# Side-chain changes in a minibinder against a bacterial transcriptional repressor

Target sequence: MQAEDFVHLFRKYLRRRKLHITRARDRIAEEVFRMPGHCDASDLWAKLREDQIAPATIYRTLELLTDAGLVRKLLIKDRTCYEENLGRPHHEHLICGQCKQVVEFTDRTLEDRLAEIVETHGFRHQTHQVLISGLCPACQGRKGNSELSGLGGPEARC

Starting binder sequence: NEENILLTISITFTFEDGTVIEKEVSALITIPKEPNSTKNFSVTINLRGKPLTIDMSYEREKDEEDYLVIDDSGVLADFPDIVDYEFDIKAEIV

Computed backbone of the complex, before any changes:
Amino acid sequence: MQAEDFVHLFRKYLRRRKLHITRARDRIAEEVFRMPGHCDASDLWAKLREDQIAPATIYRTLELLTDAGLVRKLLIKDRTCYEENLGRPHHEHLICGQCKQVVEFTDRTLEDRLAEIVETHGFRHQTHQVLISGLCPACQGRKGNSELSGLGGPEARC
Amino acid sequence: NEENILLTISITFTFEDGTVIEKEVSALITIPKEPNSTKNFSVTINLRGKPLTIDMSYEREKDEEDYLVIDDSGVLADFPDIVDYEFDIKAEIV
């Protein structure tokens, strides 16, 4: 899938909602698709600085993209993030608390257990997100050792 | 074979200081009745004593409702204290 195809799908949604196609909306959709993994609104605003797009337009367009089912809204370490939702299997996230590396994973047993929990509490499932914060192997070696207390600590291997 | 479409374009601007300004402008365009037609046009409004020109295209596709494509890229370029803007457009054949 190309960015142009993603923008085309968004334009179709806008037309069905009787909303207007604007240059700002096209650029936001294009950039969300092109950004690797997830982005928050401030990342997107920084990327679109040359396009002079108002922050309110970015937030509203992200909500339109979410309502269209073209992106999903995620909560990662107290930040609202967005990622494109087309053709991707559902996945969960591990995030390194230090370097902010994100590892995506899918686990069928976890999905089955979550479905059981939702049923046990009588909820109608709509969406879910699992985010696990920790330290990646590289940061365990470097940060876990702390350069201030590096004597005898686990040292990063290069 | 063509038809005339009167577009009534309403734009609401919100500024950093909370000021809200509404502007309305009309455009009369002529577009072929046949499908897969495009009509490019512009509207100009006076906003806080300065002209703002917005380029647009009216699009007609086979088996679809007509729609507009709006080039809003100049709005903040000319008015950096705008924090929000919204279009409301009515089209009628005349």

The target is a transcriptional repressor from a bacterial candidate phylum, and the binder has 94 residues. All structures and binding effects described here come from calculation, not experiment.

The site centers on the target's His20–Ile21–Thr22 loop and the helical Arg23 and Ala24, against which the binder's strand 5 pairs by backbone hydrogen bonds. On one side, an acidic binder loop meets the target's Arg15 and Lys18. On the other, the loop after strand 5 and the start of strand 6 reach the target's Gln52, Ala54, Ala56 and Arg60. Each round changes the binder and is compared with the incumbent, the best design so far.

## The periphery and the contact loops

In round 1, Thr8→Asn/Gly74→Ala leaves predicted affinity essentially level. Neither position, one in strand 1 and one in a loop, touches the target steadily before or after. The starting design remains the incumbent.

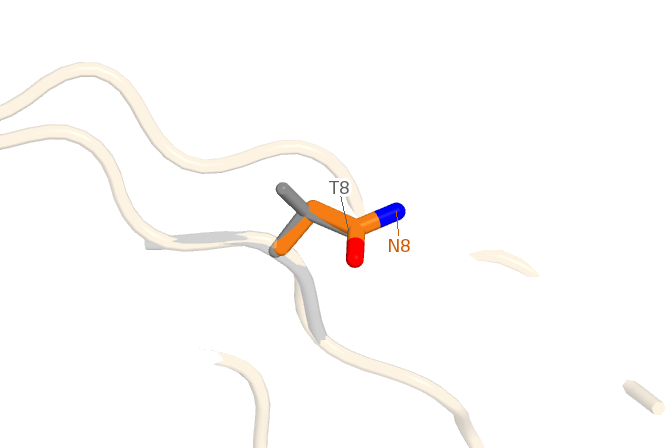
Thr8→Asn, with the old binder laid onto the new pose and no target residue near enough to draw; close-ups show old side chains gray, new ones orange and target residues blue. Throughout, dashed lines are the polar contacts of just the one model drawn; the description keeps to bonds found in a majority of the models.

Round 2 tries Glu65→Arg/Val69→Ile/Ala77→Val/Ile82→Phe, which is predicted to destabilize the complex severely. No reliable pose emerges. Glu65 had formed a salt bridge with the target's Lys18, so arginine plausibly turns attraction into repulsion. Enlarging Val69, which rested on the target's Ile21, or the more peripheral residues 77 and 82 may also contribute.

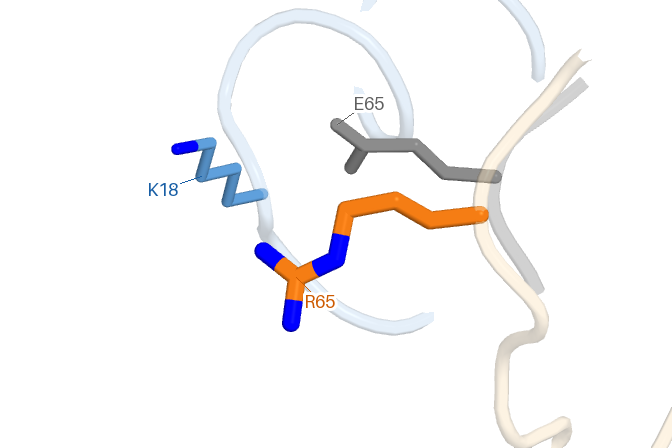
Glu65→Arg and the target's Lys18.

With Asp72→Glu/Leu76→Phe in round 3, predicted binding is much weaker. Glutamate keeps the hydrogen bonds to the backbone of the target's Arg23 and Ala24, but Phe76 only grazes Gln52, where leucine lay against both Gln52 and Ala54. The longer acid or the bulkier ring may fit poorly; the pair cannot be separated.

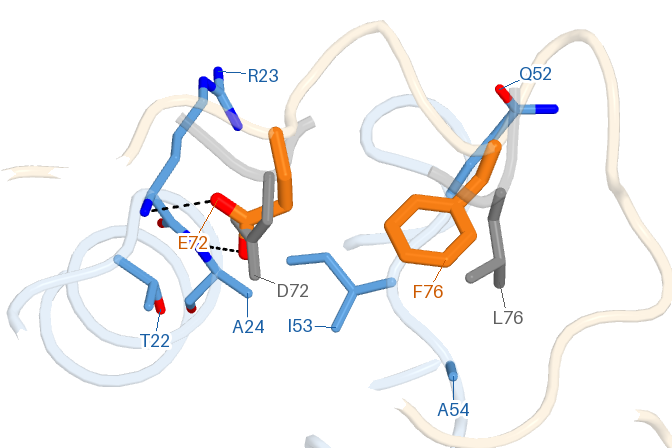
Asp72→Glu/Leu76→Phe beside the target's Thr22–Ala24 and Gln52–Ala54.

Round 4, Glu61→Arg/Glu64→Lys/Ile82→Gln/Asp88→Arg, is computed to be highly unfavorable. Both glutamates had paired with the target's Arg15, whereas residues 82 and 88 had little or no contact. The variant cannot be placed with confidence, probably because positive charges now face a basic surface.

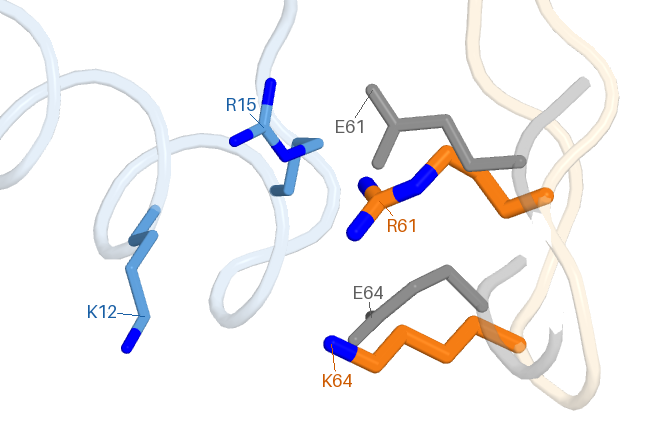
Glu61→Arg/Glu64→Lys near the target's Lys12 and Arg15.

## Strand 5 and the loop that follows

Predicted affinity falls steeply in round 5, with Leu68→Tyr/Ile70→Trp. Tyr68 loses leucine's backbone hydrogen bond to the target's Ile21. Trp70 keeps the strand pairing and the contact with Thr22, but no longer rests on His20. The binder's Ile89 also leaves His20, Asp84 leaves Ala56, and Asp72 loses its bond to the Arg23 backbone. New contacts from Glu65, Asp71 and Asp72 do not compensate, which suggests that the added bulk unsettles the central fit.

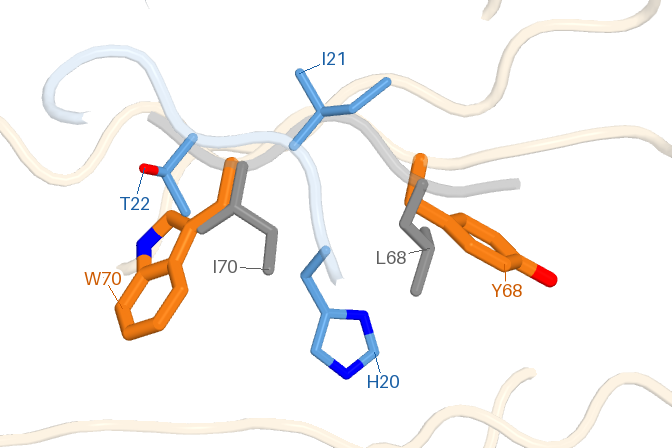
Leu68→Tyr/Ile70→Trp against the target's His20, Ile21 and Thr22.

Round 6 brings Glu64→Gly/Asp72→Gln/Ala77→Ile/Asp84→Ser, and the variant is far inferior by the score. It has no dependable pose. The removed acids had engaged the target's Arg15, the Arg23–Ala24 backbone and Arg60, respectively. Their combined loss is a likely cause, although the larger residue at 77 may share the blame.

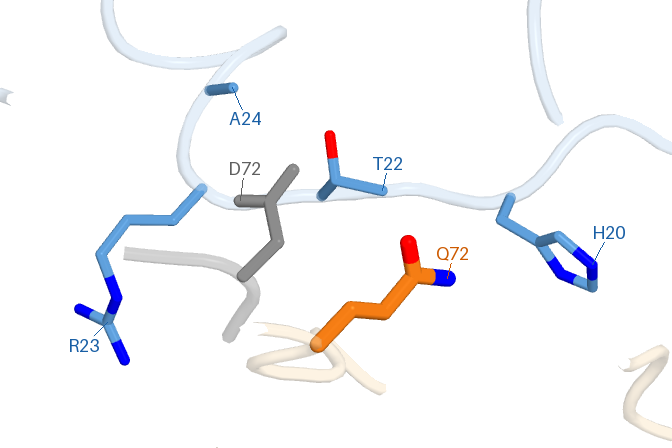
Asp72→Gln with the target's His20, Thr22, Arg23 and Ala24.

In round 7, Leu68→Phe/Leu76→Asn is predicted to stabilize the complex, and the variant becomes the incumbent. Phe68 gives up the backbone bond to the target's Ile21 and only brushes His20 and Ile21. Asn76 still lies against Ala54 but no longer against Gln52, while the backbone of Glu65 gains a hydrogen bond to Arg15. These contacts do not readily explain the gain, and neither change is isolated. Phenylalanine's tolerance at 68 does, however, cast suspicion on Trp70 in round 5.

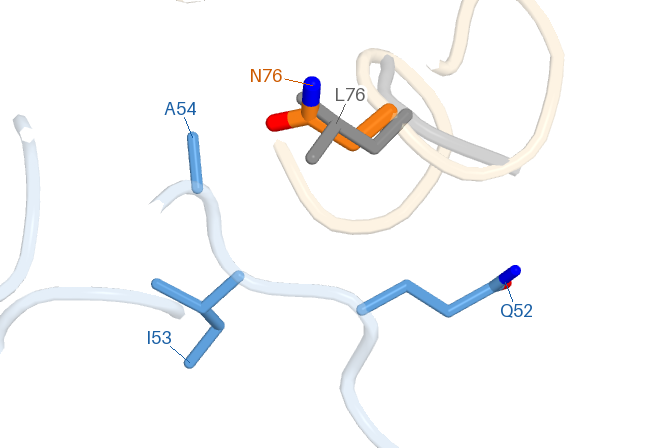
Leu76→Asn beside the target's Gln52, Ile53 and Ala54.

## The acidic loop and strand 6

Round 8 introduces Glu61→Asp/Asp84→Tyr, and predicted binding is about as strong as before. The shorter acid still pairs with the target's Arg15. Tyr84 lies against Arg60 without the former salt bridge, and Asp72 gains a hydrogen bond to Thr22. An aromatic ring can sit well on arginine, which may offset the lost charge pair. The incumbent stands.

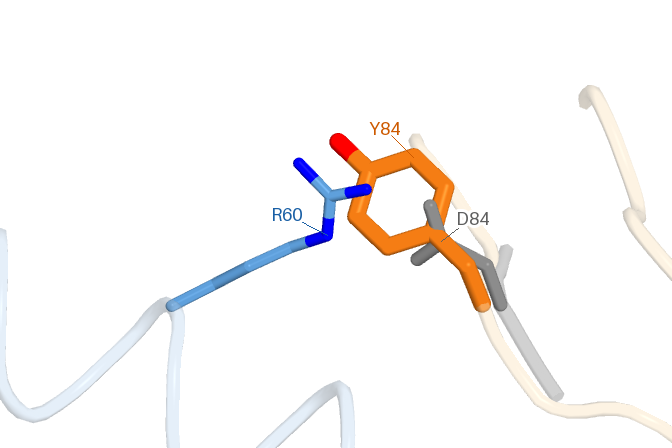
Asp84→Tyr and the target's Arg60.

For Glu61→Asp/Glu65→Asp/Val83→Ala/Asp84→Tyr in round 9, predicted affinity rises, and all of these changes are carried forward. Asp61 and Tyr84 behave as in round 8. Asp65 retains the salt bridge with the target's Lys18 but drops the backbone bond to Arg15. Ala83, like valine, skims Ala54 and Ala56, and now also Thr57. The comparison with round 8 points to position 65, position 83 or both, at least in this setting. Shorter side chains may allow a closer approach.

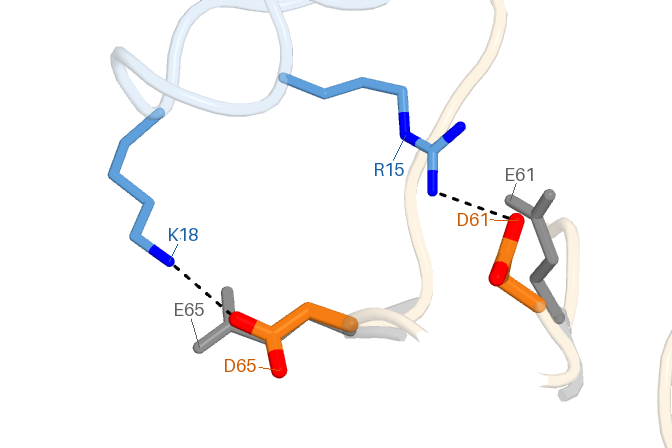
Glu61→Asp/Glu65→Asp facing the target's Arg15 and Lys18.

Round 10, Asp61→Glu/Glu64→Leu/Asp72→Ser/Ala77→Pro, is predicted to destabilize the complex greatly, and the pose becomes uncertain. Glutamate at 61 served in earlier incumbents, so the other changes are more suspect. Leucine cannot replace Glu64's salt bridges with the target's Lys12 and Arg15. Serine lacks the charge and reach with which Asp72 engaged Thr22 and the Arg23–Ala24 backbone, and proline may distort the loop.

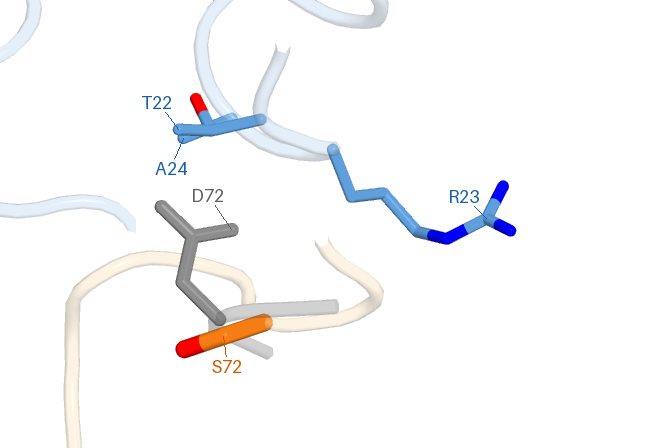
Asp72→Ser with the target's Thr22, Arg23 and Ala24.

The combination Asp65→Asn/Asp71→Tyr/Tyr85→Arg/Ile89→Leu in round 11 is computed to be very unfavorable. No trustworthy binding mode is found. Asparagine removes the charge that paired with the target's Lys18, and leucine reshapes the side chain that rested on His20. Residues 71 and 85 had made only glancing contacts, but their replacements also make the binder less negative, which probably suits this basic site poorly.

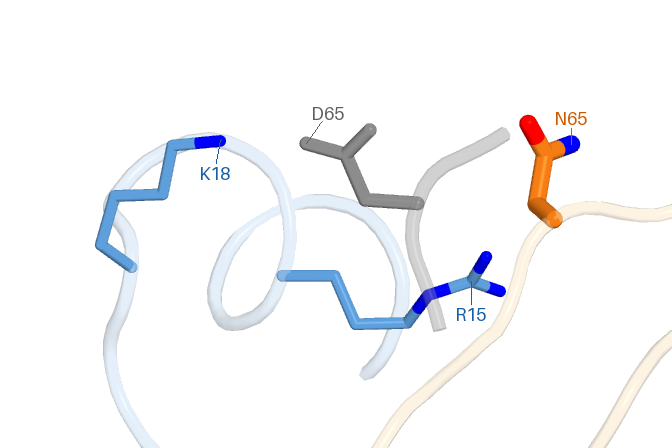
Asp65→Asn near the target's Arg15 and Lys18, with the variant laid onto the earlier design's pose.

## The central strands and their margins

After Tyr67→Phe/Ile70→Val/Asn76→His/Asp88→Leu in round 12, predicted binding is far weaker. Val70 maintains the backbone pairing but, like Trp70, loses contact with the target's His20. Phe67 extends its contacts to Arg11 and Lys12, His76 lies against Ala54, and Leu88 has no steady partner. The acidic loop also changes partners: Glu59 pairs with Arg11, and Asp61 and Asp65 with Lys12, while Asp61 releases Arg15 and Glu64 loses its salt bridges. The new pairs seem a poor substitute, though no single change can be held responsible.

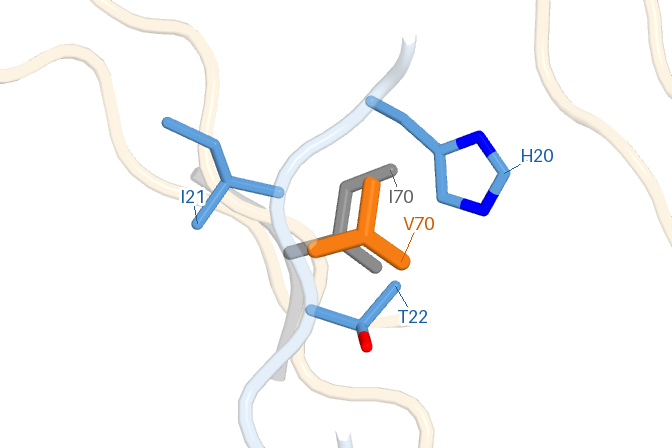
Ile70→Val against the target's His20, Ile21 and Thr22.

Round 13 tests Thr8→Asn/Ile82→Val, which is roughly equal to the incumbent by the score. Residue 8 remains out of contact, and loop residue 82 only skims the target's Ala54 with either side chain. The changes are not retained.

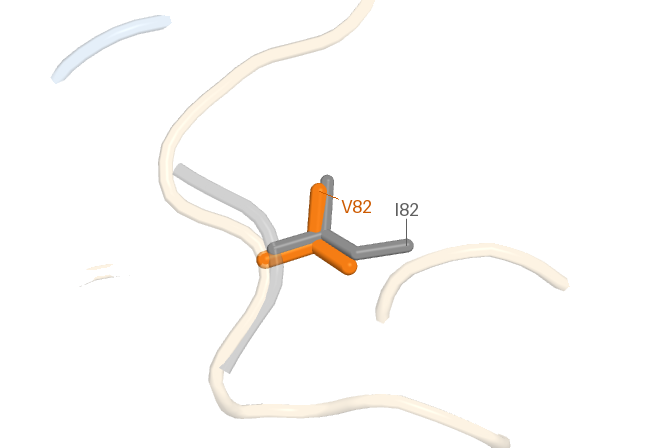
Ile82→Val, with no target residue near enough to draw.

Asn1→Gly/Gly74→Ser, in round 14, is computed to be about neutral. Neither loop position has a steady target contact in either form, and the incumbent is unchanged.

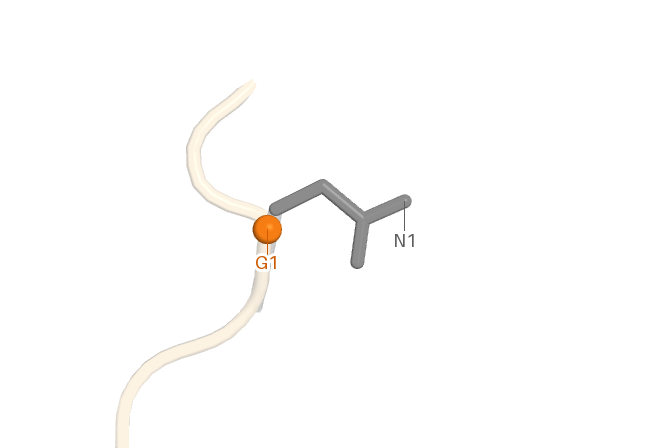
Asn1→Gly, with no target residue within drawing range.

In round 15, with Asp61→Asn/Ala77→Leu/Ala83→Met/Tyr85→Glu, predicted affinity falls sharply. Asn61 loses the salt bridge with the target's Arg15, Leu77 still only grazes Gln52, and Glu85 has no steady contact. Met83 now presses on Ala56 and Asn76 on Gln52, but Glu64 loses its pairing with Lys12, and Asp72 loses its packing against Thr22 and its bond to the Arg23 backbone. The missing charge and the extra bulk are both plausible causes.

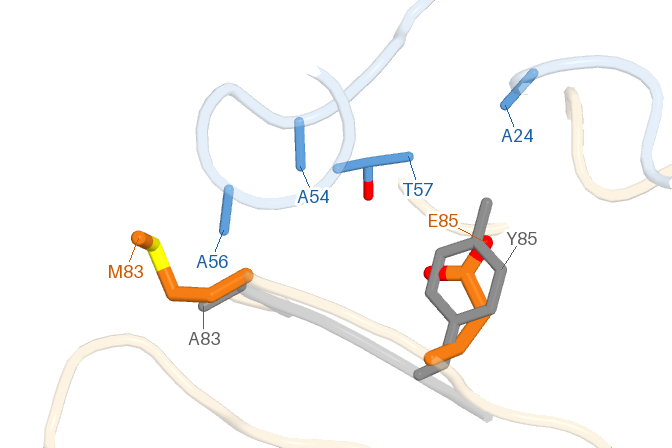
Ala83→Met/Tyr85→Glu near the target's Ala24, Ala54, Ala56 and Thr57.

## The interface as a whole

The best design is that of round 9, which carries Glu61→Asp/Glu65→Asp/Leu68→Phe/Leu76→Asn/Val83→Ala/Asp84→Tyr. It is superior to the starting design by the score, and its interface is predicted with confidence.

Final binder sequence: NEENILLTISITFTFEDGTVIEKEVSALITIPKEPNSTKNFSVTINLRGKPLTIDMSYERDKDEDDYFVIDDSGVNADFPDIAYYEFDIKAEIV

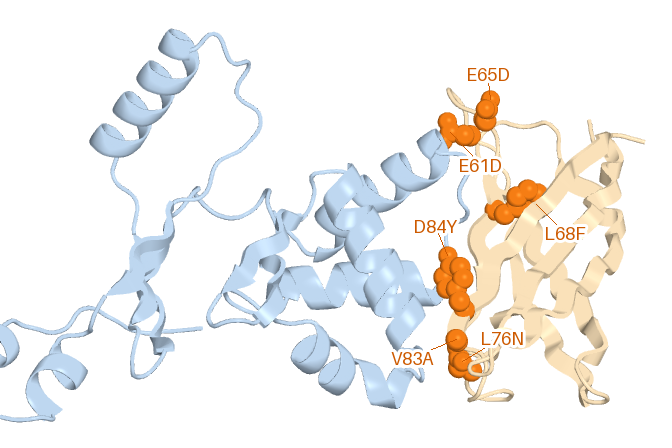
The final complex, with the target pale blue, the binder pale orange and side chains that differ from the start as orange spheres.

The predictions favor a binder strand paired with the target's Ile21 and Arg23 and lined with hydrophobic side chains. The binder's Tyr67 and Val69 cover Ile21, while Ile70 and Ile89 rest on His20, to which the backbone of Phe87 also bonds. Isoleucine appears well sized for position 70, and aspartate suits position 72, where it engages Thr22 and the Arg23–Ala24 backbone. Acids at binder positions 61, 64 and 65 complement the target's Lys12, Arg15 and Lys18. Either aspartate or tyrosine at 84 can meet Arg60. Phe68, Asn76 and Ala83 belong to the favored combination, although their separate contributions are unresolved.

Since the changes came in groups, the cautions are inferences. The predictions argue against neutralizing or reversing the loop's acids, replacing Asp72, resizing Ile70, or enlarging residues 77 and 83. The modest substitutions tried at positions 1, 8 and 74, and valine at 82, make little predicted difference.